# A nanobody against a DUF5678 domain protein

A tyrosine stands beside a patch of leucines and valines on the strands of a DUF5678 domain-containing protein from Methanococcus maripaludis. This was the site addressed by a 124-residue nanobody. All structures and binding effects were computed rather than measured.

Target: MPQGTLFNLKMGYNVVNGIKKPRLQLPRTYDSWIGEYVYISSVNGNIVLSISKLNESDVKRKISYFSNAKVKRPVIVIPDEYSSWVECPILVRIYNCGLIVVAKSE

Starting nanobody: EVQLVESGGGLVQPGGSLRLSCAASGRFVSYFPMGWYRQAPGKGRELVAGISSDGGSTGYADSVKGRFTISRDNAKNTLYLQMNSLRPEDTAVYYCAFNISVTDSVYDLDYAYWGQGTLVTVSS

Here is the predicted structure of the unmutated complex.
């Protein structure tokens, strides 16, 4: 049986110099992950975020939050090569061991 | 890093048996489906068998049903293929394959990780 929890979400963004930059906002139930680091990989077109490297070239990102909200939500800055995913519906499967798999919905 | 290493290939007579193994490395390998593919000389790779992450679902190519059995041991991060009643047309390089996706399908997987392969030769 698959162990991860599946969510239907939308890829978020920040605006930087007029350009929408992709960000992944996790459900608030994962707020204890704020401050931890993940490595981000591209695996067969999917975004994979993991506490362990999957590939040597993986980039490292801190799980952060927006400080202007009453309730902190975990947020991860997604590399710019995924800018076309901004505002697209996504499937996100989250494993409590520290693995997140993200695919575009279609 | 994810790595896959196949072993157990060799020369065997028709009607014989072989057991292939694939030693997988990587922290999350047991979370996702795996499969065996083969490639005969001059042909494309074809799916032989697939298995779900927990081993509860399996799928086989029609040409090997009833003769081959796929299994996995997630405590050892190892994938197996038991090949019985081997025929000359089973001669091929056999590859272990692995992907990470949001689904747990045993068929029609796009694979991102492959082993180097192990040669199986079935000949008199």
């Amino acid at each position: 049986m698959p162990q991860g929890t599946l969510f239907n979400l939308k890829m978020g963004y920040n605006v930087v110099n007029g350009i929408k930059k992709p960000r992944l906002q996790l459900p608030r139930t994962y707020d204890s992950w704020i401050g931890e680091y993940v490595y981000i990989s591209s695996v067969n077109g999917n975004i994979v975020l993991s506490i362990s490297k999957l590939n040597e070239s993986d980039v490292k990102r801190k799980i952060s939050y927006f400080s202007n909200a009453k309730v902190k939500r975990p947020v991860i800055v997604i590399p710019d090569e995924y800018s076309s995913w901004v505002e697209c519906p996504i499937l996100v499967r989250i494993y409590n061991c520290g693995l997140i798999v993200v695919a575009k919905s279609e | 890093e994810v790595q896959l290493v196949e072993s157990g290939g060799g020369l065997v007579q028709p009607g014989g048996s072989l057991r292939l193994s694939c030693a997988a490395s990587g922290r999350f390998v047991s979370y996702f489906p795996m499969g065996w593919y083969r490639q005969a000389p001059g042909k494309g790779r074809e799916l032989v068998a697939g298995i779900s992450s927990d081993g509860g679902s399996t799928g086989y190519a029609d040409s090997v049903k009833g003769r081959f059995t796929i299994s996995r041991d997630n405590a050892k991060n190892t994938l197996y293929l038991q090949m019985n009643s081997l025929r000359p047309e089973d001669t091929a390089v056999y590859y272990c394959a692995f992907n990470i996706s949001v689904t747990d399908s045993v068929y029609d997987l796009d694979y991102a990780y492959w082993g180097q392969g192990t040669l199986v030769t079935v000949s008199s």

Residues are numbered sequentially along each chain, not by an antibody scheme. Mutations always refer to the binder, and each mutant was built on the current lead, the best design up to that point.

## CDR1 and CDR3 across the strands

The first mutant was F28→Y/Y111→M. In CDR1, F28 had rested on target C97 and L99, while Y111 in CDR3 only grazed target N44. Together they improved predicted binding over the start, and this became the current lead. Y28 hydrogen-bonded to target S50 and packed against S50, L54 and L99, whereas M111 stayed peripheral. The added hydroxyl plausibly helped by giving the ring a polar anchor, though its effect was not isolated.

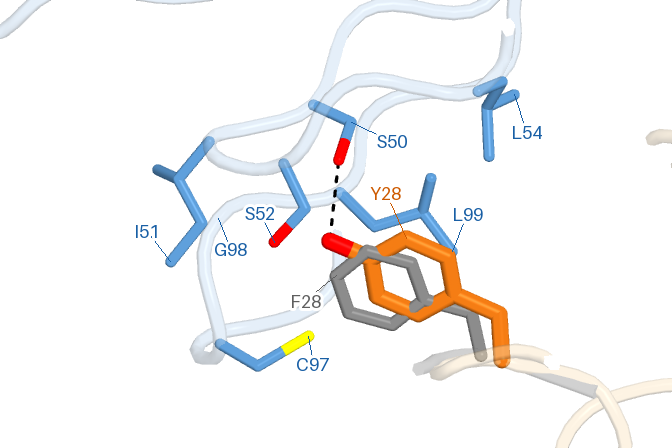
F28→Y near target S50, L54 and L99, with the old side chain gray, the new one orange and target residues blue. Here and below, any dashes link polar atoms that lie close in one sampled model; the discussion ignores those that don't recur across predictions.

Y28→I/V102→A changed that tyrosine along with a CDR3 valine, which packed on target L91, V101 and A103 and made a backbone hydrogen bond to R93. The mutant was predicted to bind far more weakly than the current lead. No reliable complex emerged, perhaps because both mutations removed packing surface.

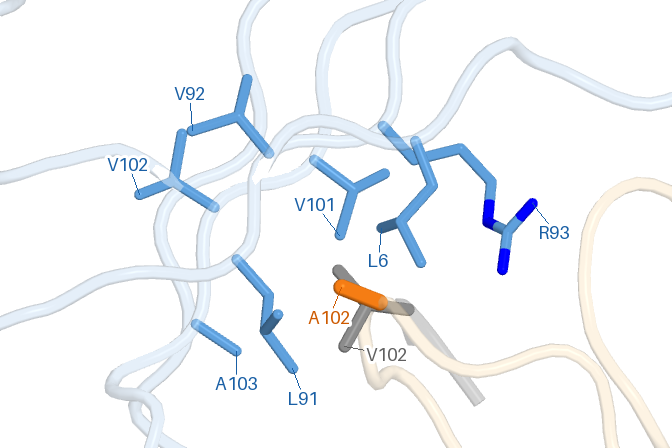
V102→A among target L91, R93, V101 and A103.

M111→R/Y113→F altered two CDR3 residues at the rim, the first brushing target N44 and the second V43 and L54. Modelled binding was weaker. R111 still skimmed N44, F113 lay lightly against target L54 and N55, and binder D110 lost its backbone hydrogen bond to N44. That loss suggested a small displacement of the loop.

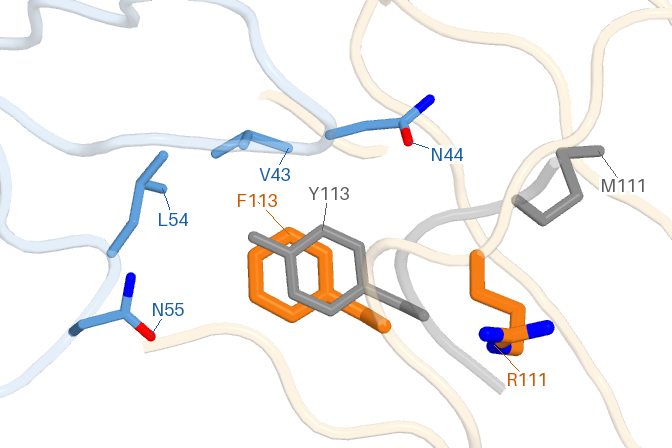
Y113→F and M111→R beside target V43, N44, L54 and N55.

F32→I/V102→F moved an aromatic ring from CDR1 to CDR3. F32 had covered target Y95, L99 and V101, next to the patch held by binder V102. Predicted affinity fell steeply, and the binder could not be placed with confidence. Isoleucine may have covered too little at 32, or phenylalanine may have crowded the strand at 102.

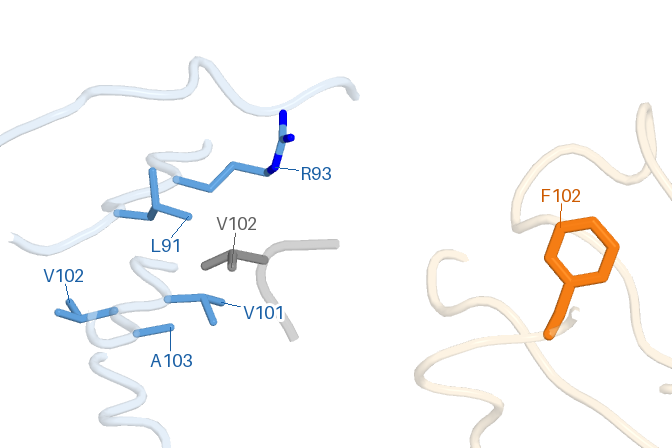
V102→F, overlaid on the lead's pose, near target L91, R93, V101 and A103.

## The target's N-terminus and the surface around Y95

In Y31→R/S53→P, the outgoing CDR1 tyrosine had packed on target P2, Y95 and C97, and the CDR2 serine had scarcely reached M1. Computed binding was far down on the current lead, with no dependable pose. Arginine may have suited this largely nonpolar spot poorly, and proline could have distorted CDR2.

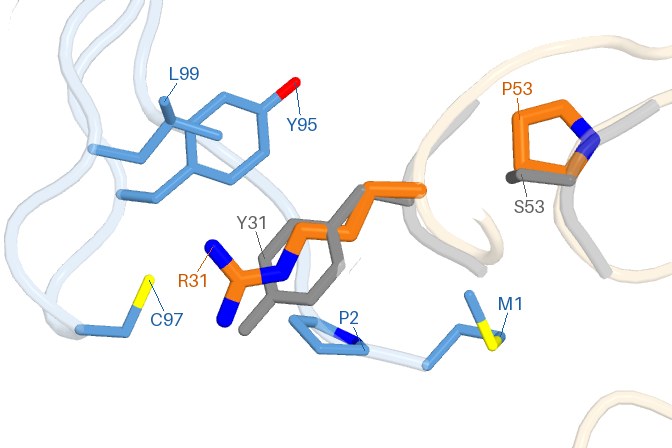
Y31→R and S53→P, overlaid on the lead's pose, near target M1, P2, Y95 and C97.

F32→I/S101→Y removed the ring lying on target Y95, L99 and V101 and enlarged a CDR3 serine that lightly touched target N46 and V101. It greatly reduced predicted binding. The complex was too uncertain to interpret, but F32→I was now common to two steep drops.

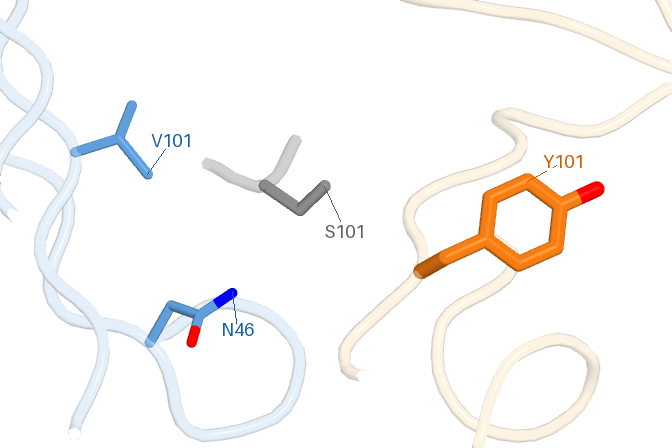
S101→Y, overlaid on the lead's pose, beside target N46 and V101.

Y31→S/I100→K replaced the tyrosine against target P2, Y95 and C97 and a CDR3 isoleucine seated on target V48 and V101. The mutant was expected to bind much more weakly, and no convincing pose was found. Serine offered little to pack with, and a lysine charge between two valines would probably be costly to bury.

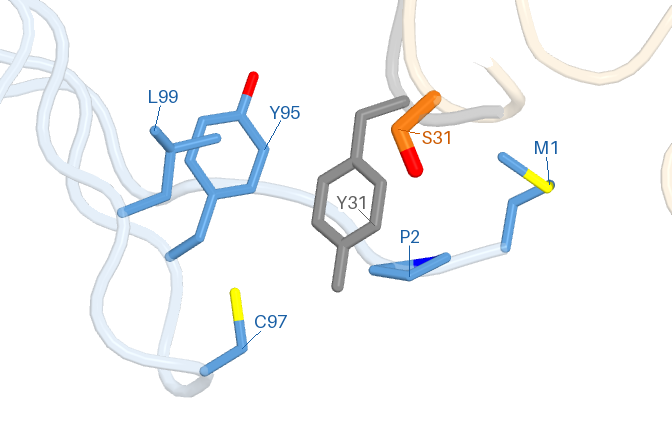
Y31→S, overlaid on the lead's pose, near target P2, Y95 and C97.

Y28→K/Y31→D exchanged both of these CDR1 tyrosines, one facing target S50, L54 and L99, the other P2, Y95 and C97. Modelled binding was far weaker, and the binder's position was unresolved. Two charges were presumably poor substitutes on such a hydrophobic surface.

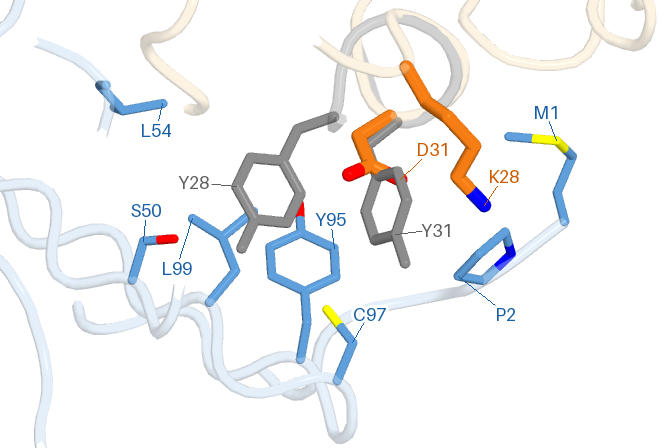
Y31→D and Y28→K, overlaid on the lead's pose, near target P2, S50, L54, Y95 and L99.

D54→E/I100→V lengthened a CDR2 aspartate resting on target M1 and shortened the isoleucine on target V48 and V101. Predicted affinity slipped. Yet E54 added a hydrogen bond to the backbone of M1, and V100 kept both valine contacts while also reaching target V43. These contacts did not explain the decline.

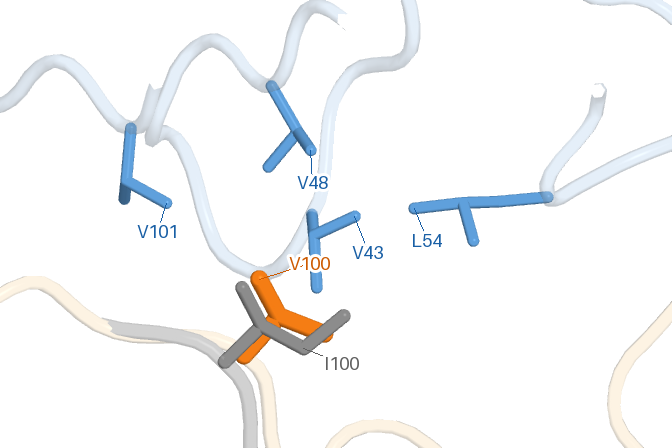
I100→V among target V43, V48, L54 and V101.

## The loop from target I51 to N55

R27→L/D110→S changed a CDR1 arginine that packed on target I51 and hydrogen-bonded to S52, plus the CDR3 aspartate bonded through its backbone to target N44. Computed binding was down relative to the current lead. L27 made no lasting contact, while S110 kept the backbone bond. Binder Y113 gained a hydrogen bond to target N55, and binder D54 came off M1. Losing arginine's reach and hydrogen bond was a plausible cause.

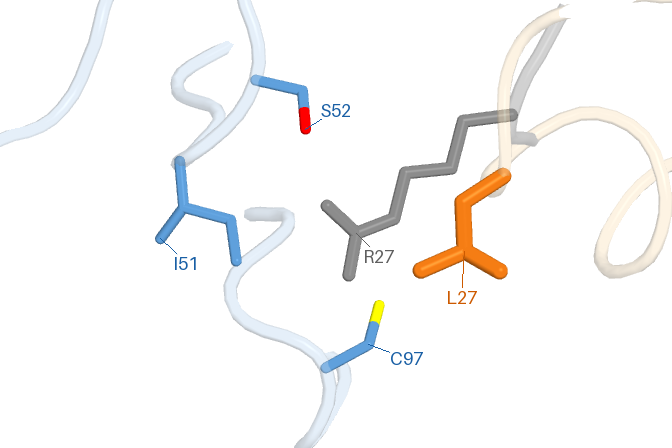
R27→L beside target I51, S52 and C97.

R27→K/Y28→K placed lysines where arginine had met target I51 and S52 and tyrosine had met S50, L54 and L99. This sharply reduced predicted binding and left no credible pose. Lysine preserved the charge at 27, but probably could not stand in for the ring at 28.

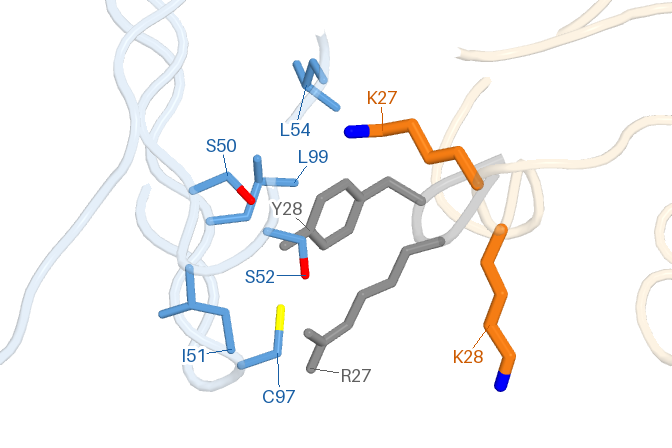
Y28→K and R27→K, overlaid on the lead's pose, near target S50, I51, S52 and L54.

Y28→L/S53→T replaced the same tyrosine and the serine at the fringe of target M1. The mutant was modelled as a far weaker binder, with no settled placement. Since serine 53 had made so little contact, the likelier reading was that position 28 needed more than hydrophobicity alone.

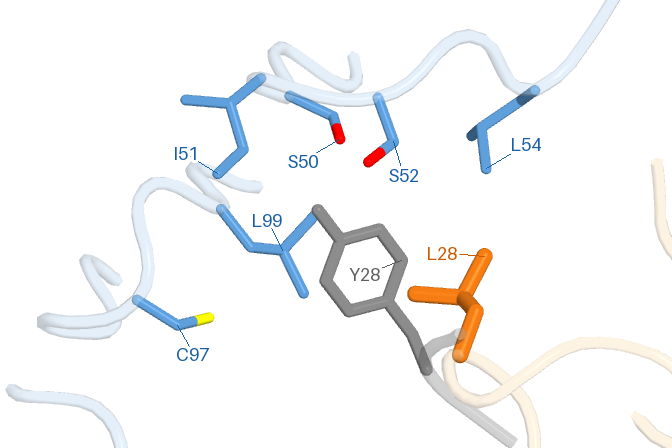
Y28→L, overlaid on the lead's pose, near target S50, L54 and L99.

R27→F/A112→L introduced larger hydrophobic groups at a CDR3 alanine just touching target V43 and N44 and, as a ring, at the arginine on target I51 and S52. Expected binding was much weaker, and the pose was unreliable. Phenylalanine could not supply the side-chain hydrogen bond, and leucine may have lacked room.

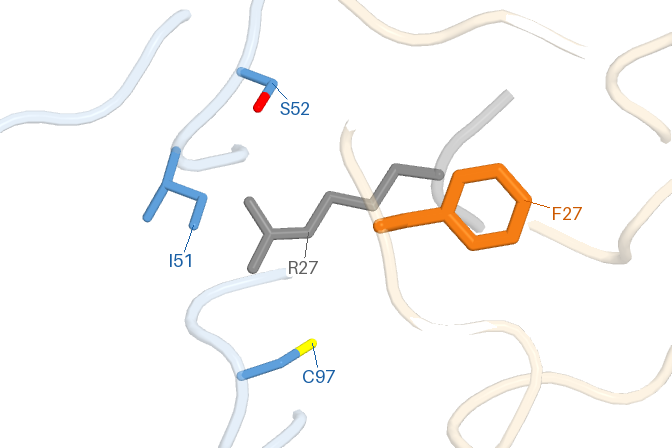
R27→F beside target I51, S52 and C97.

Y28→F/F32→I removed the hydroxyl bonded to target S50 and the ring over target Y95, L99 and V101. Predicted affinity dropped heavily, and no trustworthy complex formed. The starting design had docked with F28, so suspicion again fell on F32→I, although it was never tested alone.

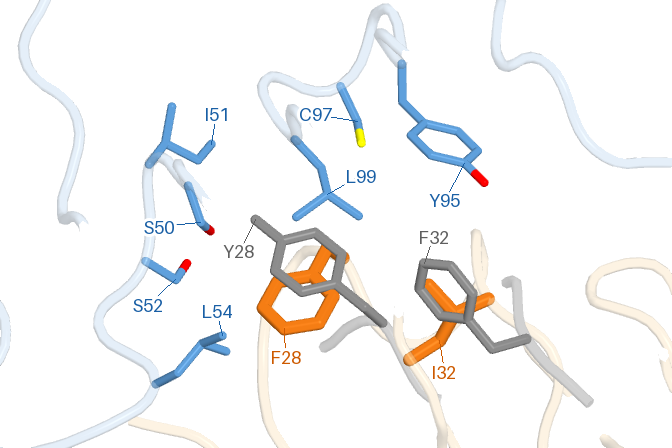
Y28→F and F32→I near target S50, L54, Y95 and L99.

## CDR3 between target V43 and A103

I100→Y/S101→G changed the isoleucine on target V48 and V101 and the serine that skirted target N46 and V101. Computed binding was up, and the mutant became the current lead. Y100 spanned target V43, V48 and L54 and made a backbone hydrogen bond to N46, while G101 remained marginal. Binder R27 shifted its packing from target I51 to S52 and L54, binder E1 formed a backbone-to-backbone hydrogen bond with L54, and binder N99 lost a hydrogen bond to target N44. The ring may have filled the hydrophobic patch better, with glycine letting the loop adjust.

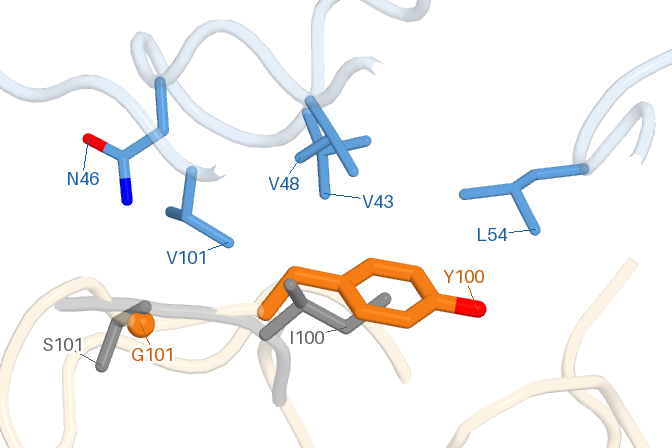
I100→Y and S101→G among target V43, N46, V48, L54 and V101.

Y31→L/V102→I was made on that new lead, where Y31 touched target P2, Y95, C97 and L99, and V102 sat on target L91, V101 and A103. It improved predicted binding, and both mutations were carried forward. L31 packed only on Y95. I102 kept the valine's contacts, including the backbone bond to target R93, and extended its packing to L6, V92 and R93. Binder D104 reached target P2 as binder D54 left M1. Fuller packing at 102 seemed the likelier benefit, but the pair was not separated.

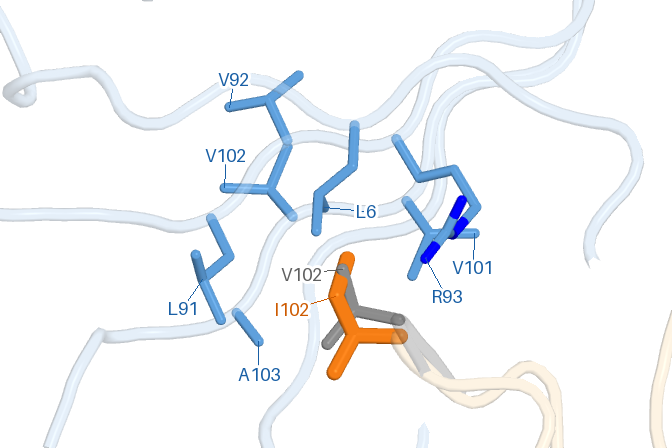
V102→I among target L6, L91, V92, R93, V101 and A103.

Y100→W/I102→D replaced the ring on target V43, V48 and L54 and the isoleucine nested among target L6, L91, V101 and A103. The mutant was predicted to bind far more weakly than the current lead and had no well-defined pose. Although target R93 was close, aspartate probably paid heavily for entering a nonpolar pocket, and tryptophan may have been too large.

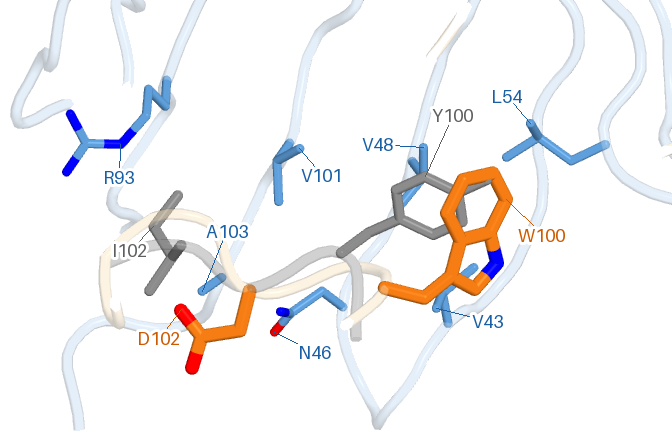
I102→D and Y100→W near target V43, V48, L54, R93 and A103.

## The interface as a whole

The best design combined F28→Y/Y31→L/I100→Y/S101→G/V102→I/Y111→M. It had a confidently modelled interface and far better predicted binding than the start.

Final nanobody: EVQLVESGGGLVQPGGSLRLSCAASGRYVSLFPMGWYRQAPGKGRELVAGISSDGGSTGYADSVKGRFTISRDNAKNTLYLQMNSLRPEDTAVYYCAFNYGITDSVYDLDMAYWGQGTLVTVSS

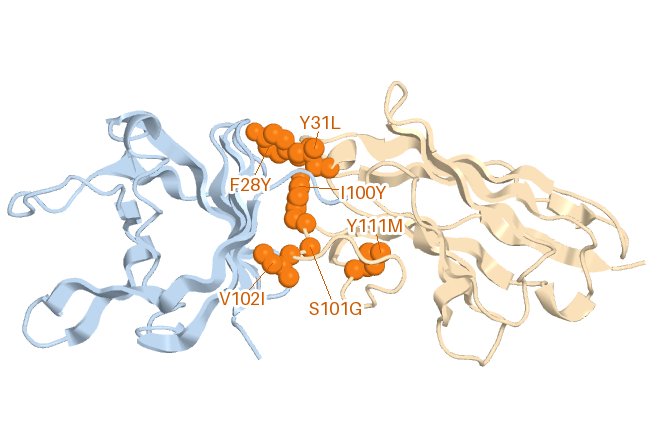
The final complex, with the target pale blue, the binder pale orange and side chains that differ from the start as orange spheres.

The predictions favored broad hydrophobic coverage of the target's strands, with hydrogen bonds around the edges. In CDR1, that meant tyrosine at 28, bonded to target S50 and lying on L54, C97 and L99, and phenylalanine at 32 over target Y95, L99 and V101. Leucine sufficed at 31 against Y95, and arginine at 27 supplied a bond to target S52.

In CDR3, the favored arrangement was tyrosine at 100 across target V43, V48 and L54, glycine beside it, and isoleucine at 102 in the pocket lined by target L6, L91, V101 and A103. Backbone hydrogen bonds tied binder 102 to target R93, 110 to N44 and 1 to L54.

Because all mutations came in pairs, the cautions for single positions remain inferences. The predictions argued against charges at 28, 31, 100 or 102, against aliphatic replacements for the rings at 28 and 32, against hydrophobic substitutes for R27, and against either alanine or phenylalanine at 102.